# Designing a minibinder for a DUF4440 domain-containing protein

The target is a DUF4440 domain-containing protein from Bacteroidota.

Target sequence: MKKLFGLSAAVLLLPAAAWAQSKDETEIRRLEELEINTVQRGDTAALLSLWAPQFVVNNPYGQIVTRPQIFGFIRQGQIDYSTVKRIVERVTVVDNLAVAMGREIVTPQRGTEFAGKTETRQYTDVWLKTRAGWRLTARQATITSLK

Starting binder sequence: NKMTKEEAIKLLRLMIKEFEDALEDLIEEIENGESSEEDIESAKRDAKDALKGVLEEIELMKKQQ

Structure prediction before any mutation:
Amino acid sequence: MKKLFGLSAAVLLLPAAAWAQSKDETEIRRLEELEINTVQRGDTAALLSLWAPQFVVNNPYGQIVTRPQIFGFIRQGQIDYSTVKRIVERVTVVDNLAVAMGREIVTPQRGTEFAGKTETRQYTDVWLKTRAGWRLTARQATITSLK
Amino acid sequence: NKMTKEEAIKLLRLMIKEFEDALEDLIEEIENGESSEEDIESAKRDAKDALKGVLEEIELMKKQQ
């Protein structure tokens, strides 16, 4: 009965602030998955609950676009994927700010410029905690492979 | 999934509600005796950003007519 206390001691060394950030990291990982799936569906009404009004994207084509402009792209069928997978590699939480970084594997829908090709992207997502919850406020993505 | 005019108007109404909610949040900050000046300025900024979003959406809808 005395052999199992070692693992419990390691857990007891975590401060209360680290536990709060761990909860925020878990929430950011959930929101990252929800956000990319909501984008894939083109559900612009649901995106209002995920994207801050001031949301801006530095997209993989060298354009800085705003939330209304992105809604315009969805409206015109220019953000339309056959498949999408997001791999969240790092989440850093500091107070009301969270930064998620990782990779995305995307196959654009037929009828778009890159239809039938697989894009690998590296991305950074910046989330801000508001009174209504976490909102995505800035994003940058770069294409690192196109096959 | 090209958005219809009906869907675009529906989205605009939701964005208007987002702006209204931001104004209500600002009112709550002003009424709260414990809110700092920065809390009030942040709520003002959020309301301004929400209004800007509404106006930009209207401009995009006009360009797509």

All structures and binding effects described here are computed predictions, not laboratory measurements.

## The binder's helices and N-terminal loop

Q: Is there any predicted binding penalty from L14→F, in the binder's first helix?

A: Yes, a penalty. Neither this design nor the starting one docks reliably, so contacts cannot explain it, though the ring may be too bulky. The starting sequence remains the best design so far.

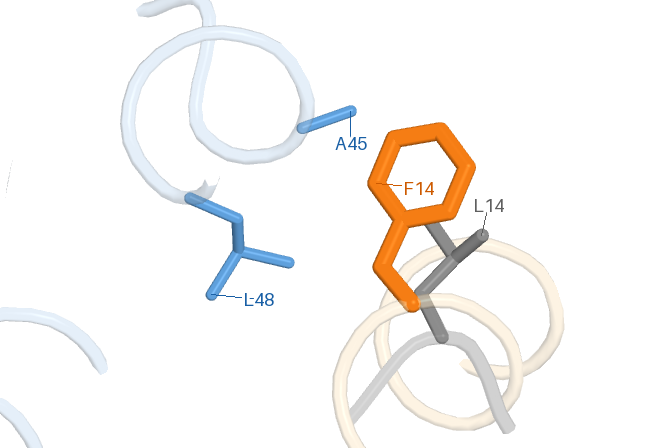
L14→F, with the old side chain in gray, the new one in orange, and target A45 and L48 in blue. The close-ups each come from a single predicted structure, whose polar contacts are dashed; the text counts only contacts that most of the models share.

Q: What is K2→G, in the binder's N-terminal loop, likely to do to binding?

A: Likely nothing. The mutation removes a long, positively charged side chain, and the binder's placement is uncertain either way. K2 stays.

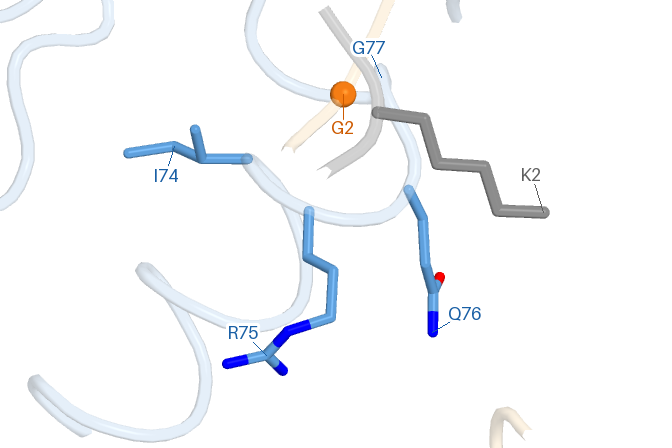
K2→G with target I74, R75, Q76 and G77.

Q: Is the modelled effect of D49→N, in the second helix, positive, negative or null?

A: Null. The neutral amide rests against target Q54, whereas the aspartate version has no dependable placement. That contact brings no advantage, so D49 stays.

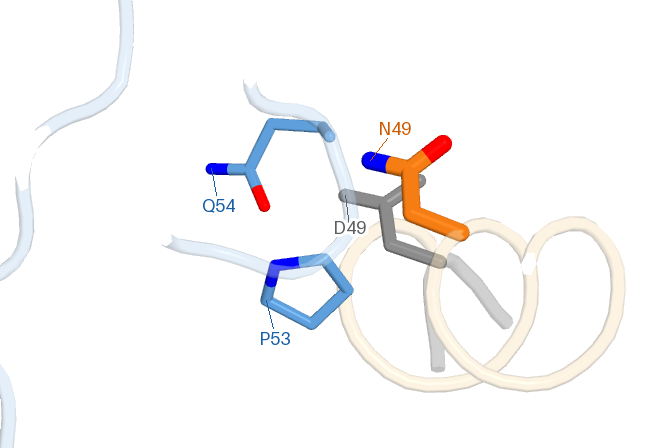
D49→N with target P53 and Q54.

Q: Does L11→F, in the first helix, do anything to predicted binding?

A: Not really, it is neutral. The ring is modelled against target T44, A45, L48 and F71, a largely hydrophobic patch. The chemistry is compatible, but the design only matches the starting one, and L11 stays.

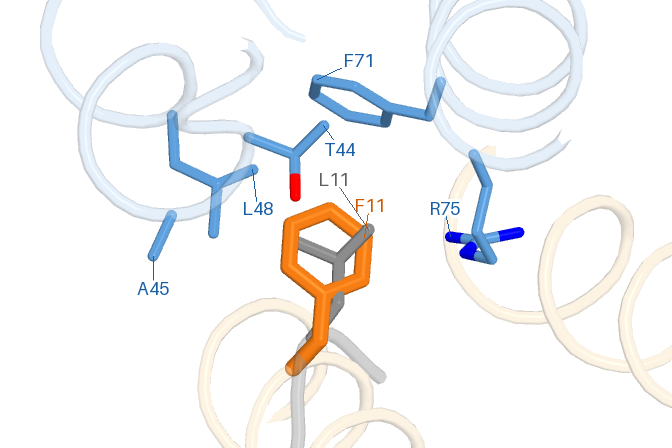
L11→F with target T44, A45, L48, F71 and R75.

Q: Is E28→W, late in the first helix, predicted to outperform the best design so far?

A: No, performance is on par. Trading an acid for a large aromatic ring leaves the binder without a settled position on the target.

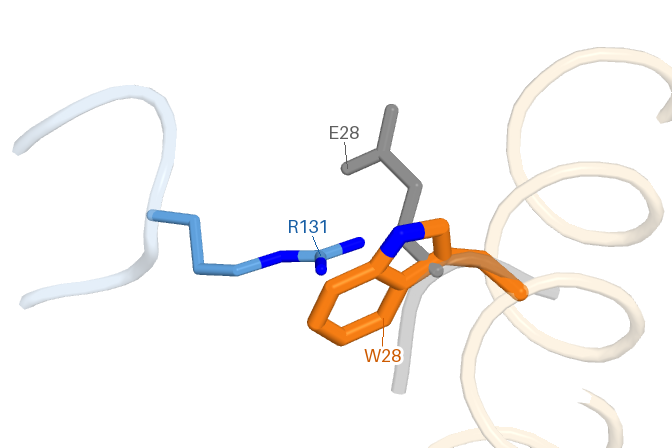
E28→W with target R131.

Q: Is predicted binding enhanced by E28→S?

A: No, it is essentially unaltered. Docking is as unresolved with a small polar side chain as with tryptophan, so these designs say little about what the position prefers. E28 stays.

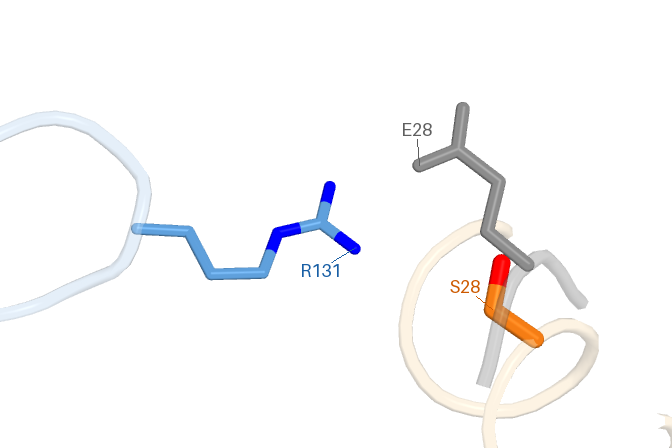
E28→S with target R131.

## Around target P53 and R67

Q: Is there any predicted binding penalty from G53→S, in the binder's second helix?

A: None; it is a large bonus. The previously unplaced binder now docks, with its S53 lying against target P53 and hydrogen bonding to target R67. Serine supplies a hydroxyl that glycine lacks and also makes the backbone less flexible, and both may contribute. This becomes the best design so far, and S53 is carried forward.

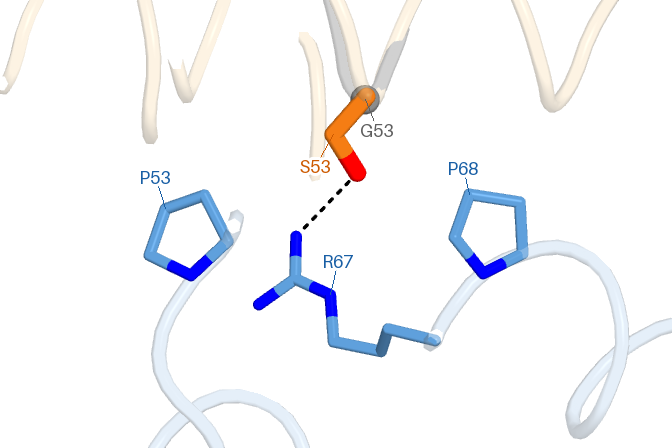
Binder G53→S with target P53, R67 and P68.

Q: What is E18→P, in the first helix, likely to do to binding?

A: Likely diminish it greatly. Binder E18 touches target P53 and forms a salt bridge with target R67; with proline, reliable docking disappears. Proline removes the negative charge and can also kink a helix, and this design cannot separate the two effects. E18 stays.

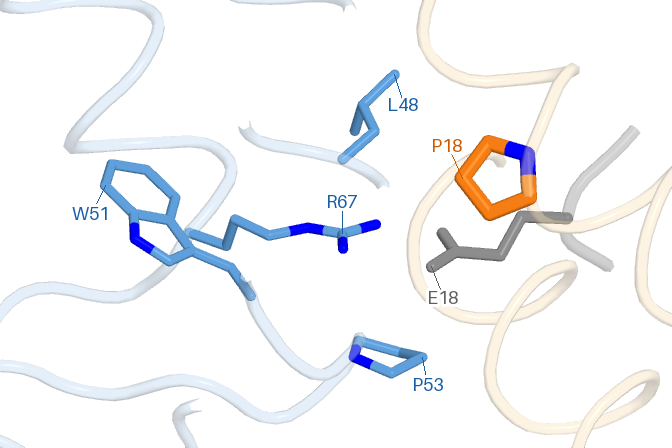
E18→P with target L48, W51, P53 and R67.

Q: Is the computed effect of A50→P, in the second helix, positive, negative or null?

A: Null. Alanine and proline both sit against target P53, so a compact nonpolar contact may be enough. The contacts do not show why proline's usual cost in a helix is not felt here. A50 stays.

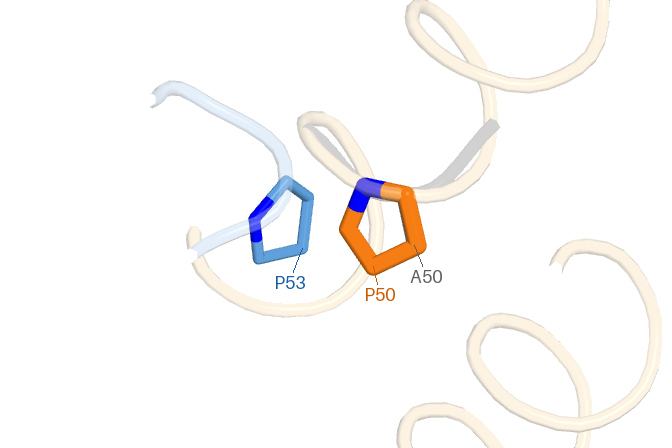
A50→P with target P53.

## The first helix's contact face

Q: Does L11→E do anything to predicted binding?

A: Yes, it weakens it. Binder L11 nestles against target T44, L48 and F71. Glutamate still touches T44 and F71, and adds a hydrogen bond to T44 and a salt bridge to target R75, but loses L48.

Nearby, binder A8 gains contact with R75, while binder K2 leaves target Q76, and binder M3 loses both its T44 contact and its backbone hydrogen bond with R75. The new polar bonds apparently do not repay the lost hydrophobic packing and loop contacts. L11 stays.

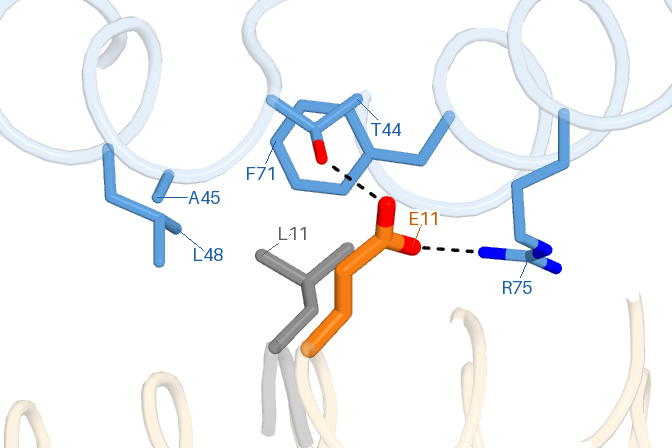
L11→E with target T44, A45, L48, F71 and R75.

Q: Is the E18→D design expected to outperform the best design so far?

A: No, it underperforms by a wide margin. Glutamate's contacts with target P53 and R67 give way to uncertain docking. Aspartate keeps the charge but is one carbon shorter and less favorable in a helix. Taken with the proline result, this suggests that the position needs glutamate's reach, its helical preference, or both.

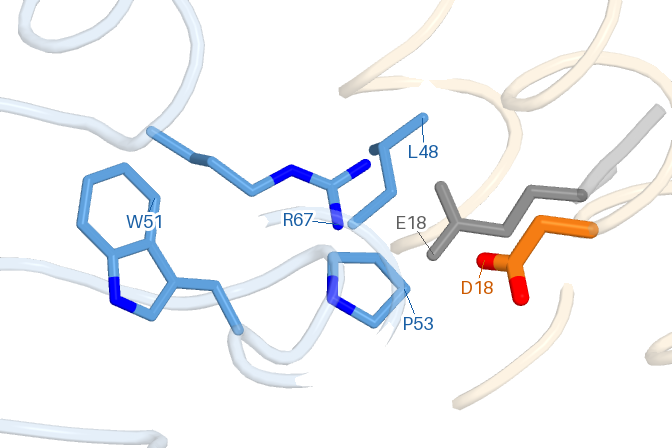
E18→D with target L48, W51, P53 and R67.

## Around target P68 and the interface edges

Q: Is modelled binding enhanced by E57→F, in the second helix?

A: Yes, enhanced. The binder gives up a salt bridge with target R75 and lays a ring against target P68 and F71. Binder Q64 also gains hydrogen bonds to target Q76 and the backbone of target G72. Covering nonpolar surface, together with those bonds, plausibly outweighs the lost charge pair. F57 joins S53 in the best design so far.

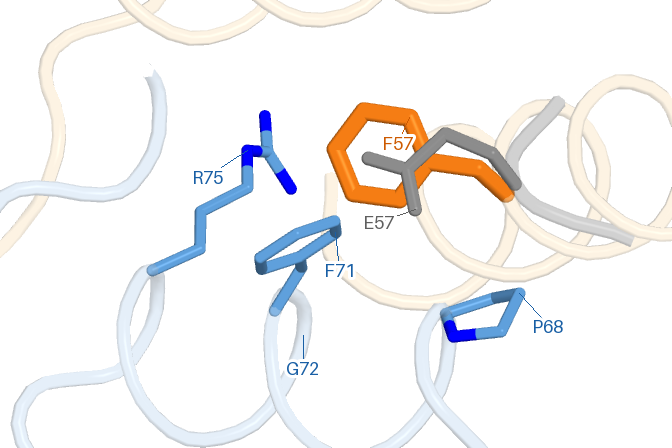
E57→F with target P68, F71, G72 and R75.

Q: Is there any predicted binding penalty from E56→A, one position earlier?

A: Yes, a penalty. Binder E56 hydrogen bonds to target T66 and leans on both T66 and P68. Alanine keeps only the P68 contact, and binder F57 slips off P68. The likely cost is that a methyl group can neither reach T66 nor accept its hydrogen bond. E56 stays.

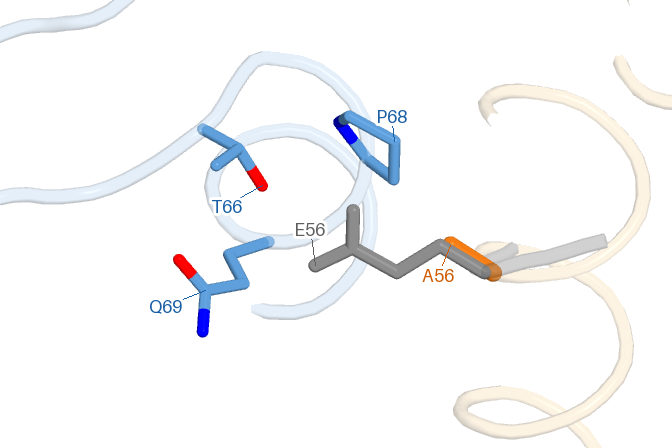
E56→A with target T66, P68 and Q69.

Q: What is D25→E, in the first helix, likely to do to binding?

A: Likely nothing. Binder D25 forms a salt bridge with target R131, which the longer glutamate only grazes. Binder F57 also loses touch with target P68. Neither contact seems essential here, but the mutation gains nothing, so D25 stays.

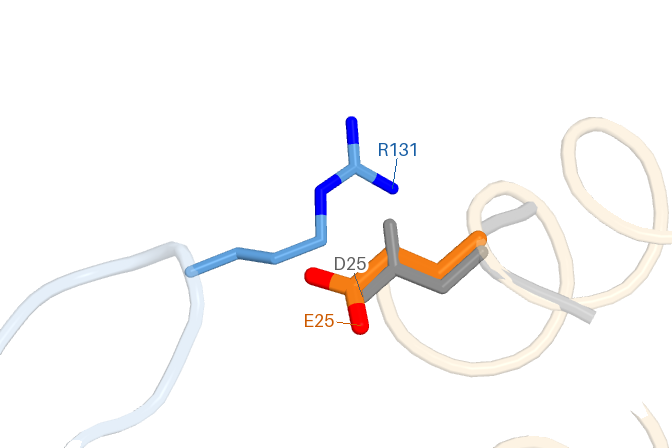
D25→E with target R131.

Q: Is the effect of L60→I, in the second helix, on predicted affinity positive, negative or null?

A: Positive. Both side chains meet target P68 and Q69, while binder Q64 gains a contact with target R75. Isoleucine branches closer to the backbone and may subtly reseat the end of the helix, though its own contacts do not explain the gain. I60 is carried forward with S53 and F57.

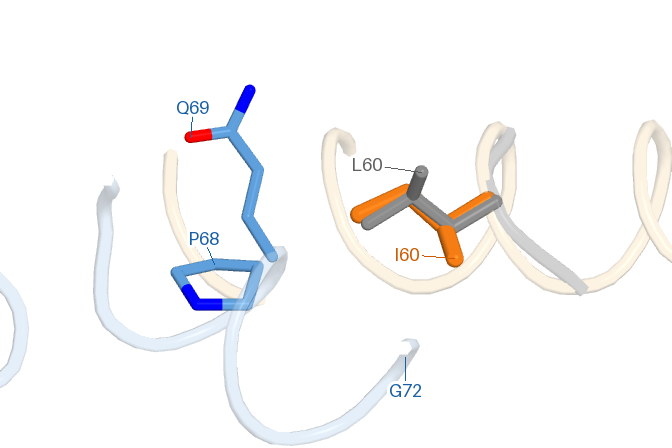
L60→I with target P68, Q69 and G72.

Q: Does D49→Y do anything to modelled binding?

A: Not really, it is neutral. Tyrosine lies against target Q54, just as aspartate does. Asparagine also makes no difference in the starting design, so this contact appears to tolerate varied size and charge. D49 stays.

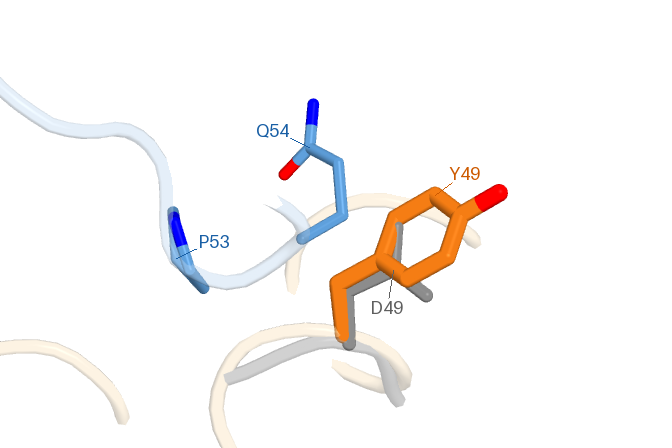
D49→Y with target P53 and Q54.

Q: Is the F57→Q design predicted to outperform the best design so far?

A: No, it underperforms. Glutamine keeps the contact with target F71 but loses target P68. Since D25→E loses that same contact without harm, the better explanation may be chemical: polar glutamine, like glutamate, suits this nonpolar surface less well than an aromatic ring does. F57 stays.

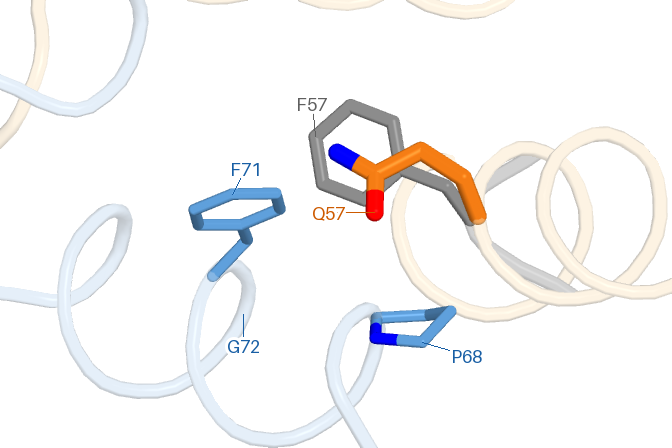
F57→Q with target P68, F71 and G72.

## The whole interface

The best design overall is G53→S/E57→F/L60→I. It is predicted to bind far better than the starting design, with a confidently modelled interface.

Final sequence: NKMTKEEAIKLLRLMIKEFEDALEDLIEEIENGESSEEDIESAKRDAKDALKSVLEFIEIMKKQQ

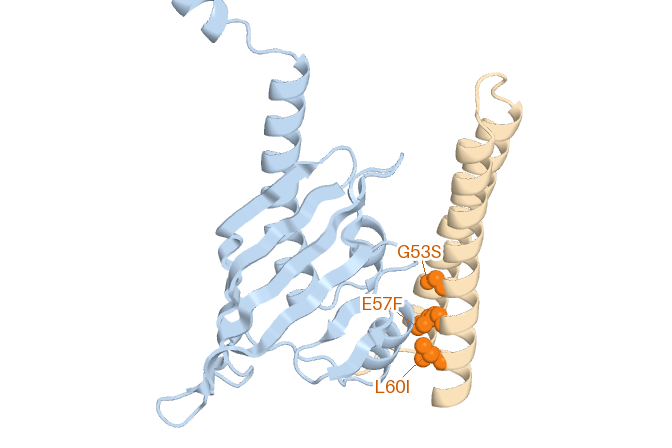
The final complex, with the target in pale blue, the binder in pale orange, and the side chains of G53→S/E57→F/L60→I as orange spheres.

The predictions favor a binder that engages target P53 and R67 from both helices, with glutamate at 18 for the salt bridge and serine at 53 for the hydrogen bond. These positions produce the largest effects. Glutamate at binder position 56 adds a useful polar link to target T66.

Beside these polar contacts, the predictions favor hydrophobic side chains. In the final model, binder L11, L14 and M15 gather around target L48, the ring of binder F57 covers target P68 and F71, and the branched binder I60 meets target P68 and Q69. Binder positions 25, 49 and 50 tolerate the mutations tried, as do 2 and 28, although those two are tested only in designs that do not dock reliably.

The predictions argue against aspartate or proline at binder position 18, glycine at 53, alanine at 56, glutamate at 11, polar side chains at 57 and, in the starting design at least, phenylalanine at 14. At 11 and 57, they prefer nonpolar packing to a salt bridge with target R75.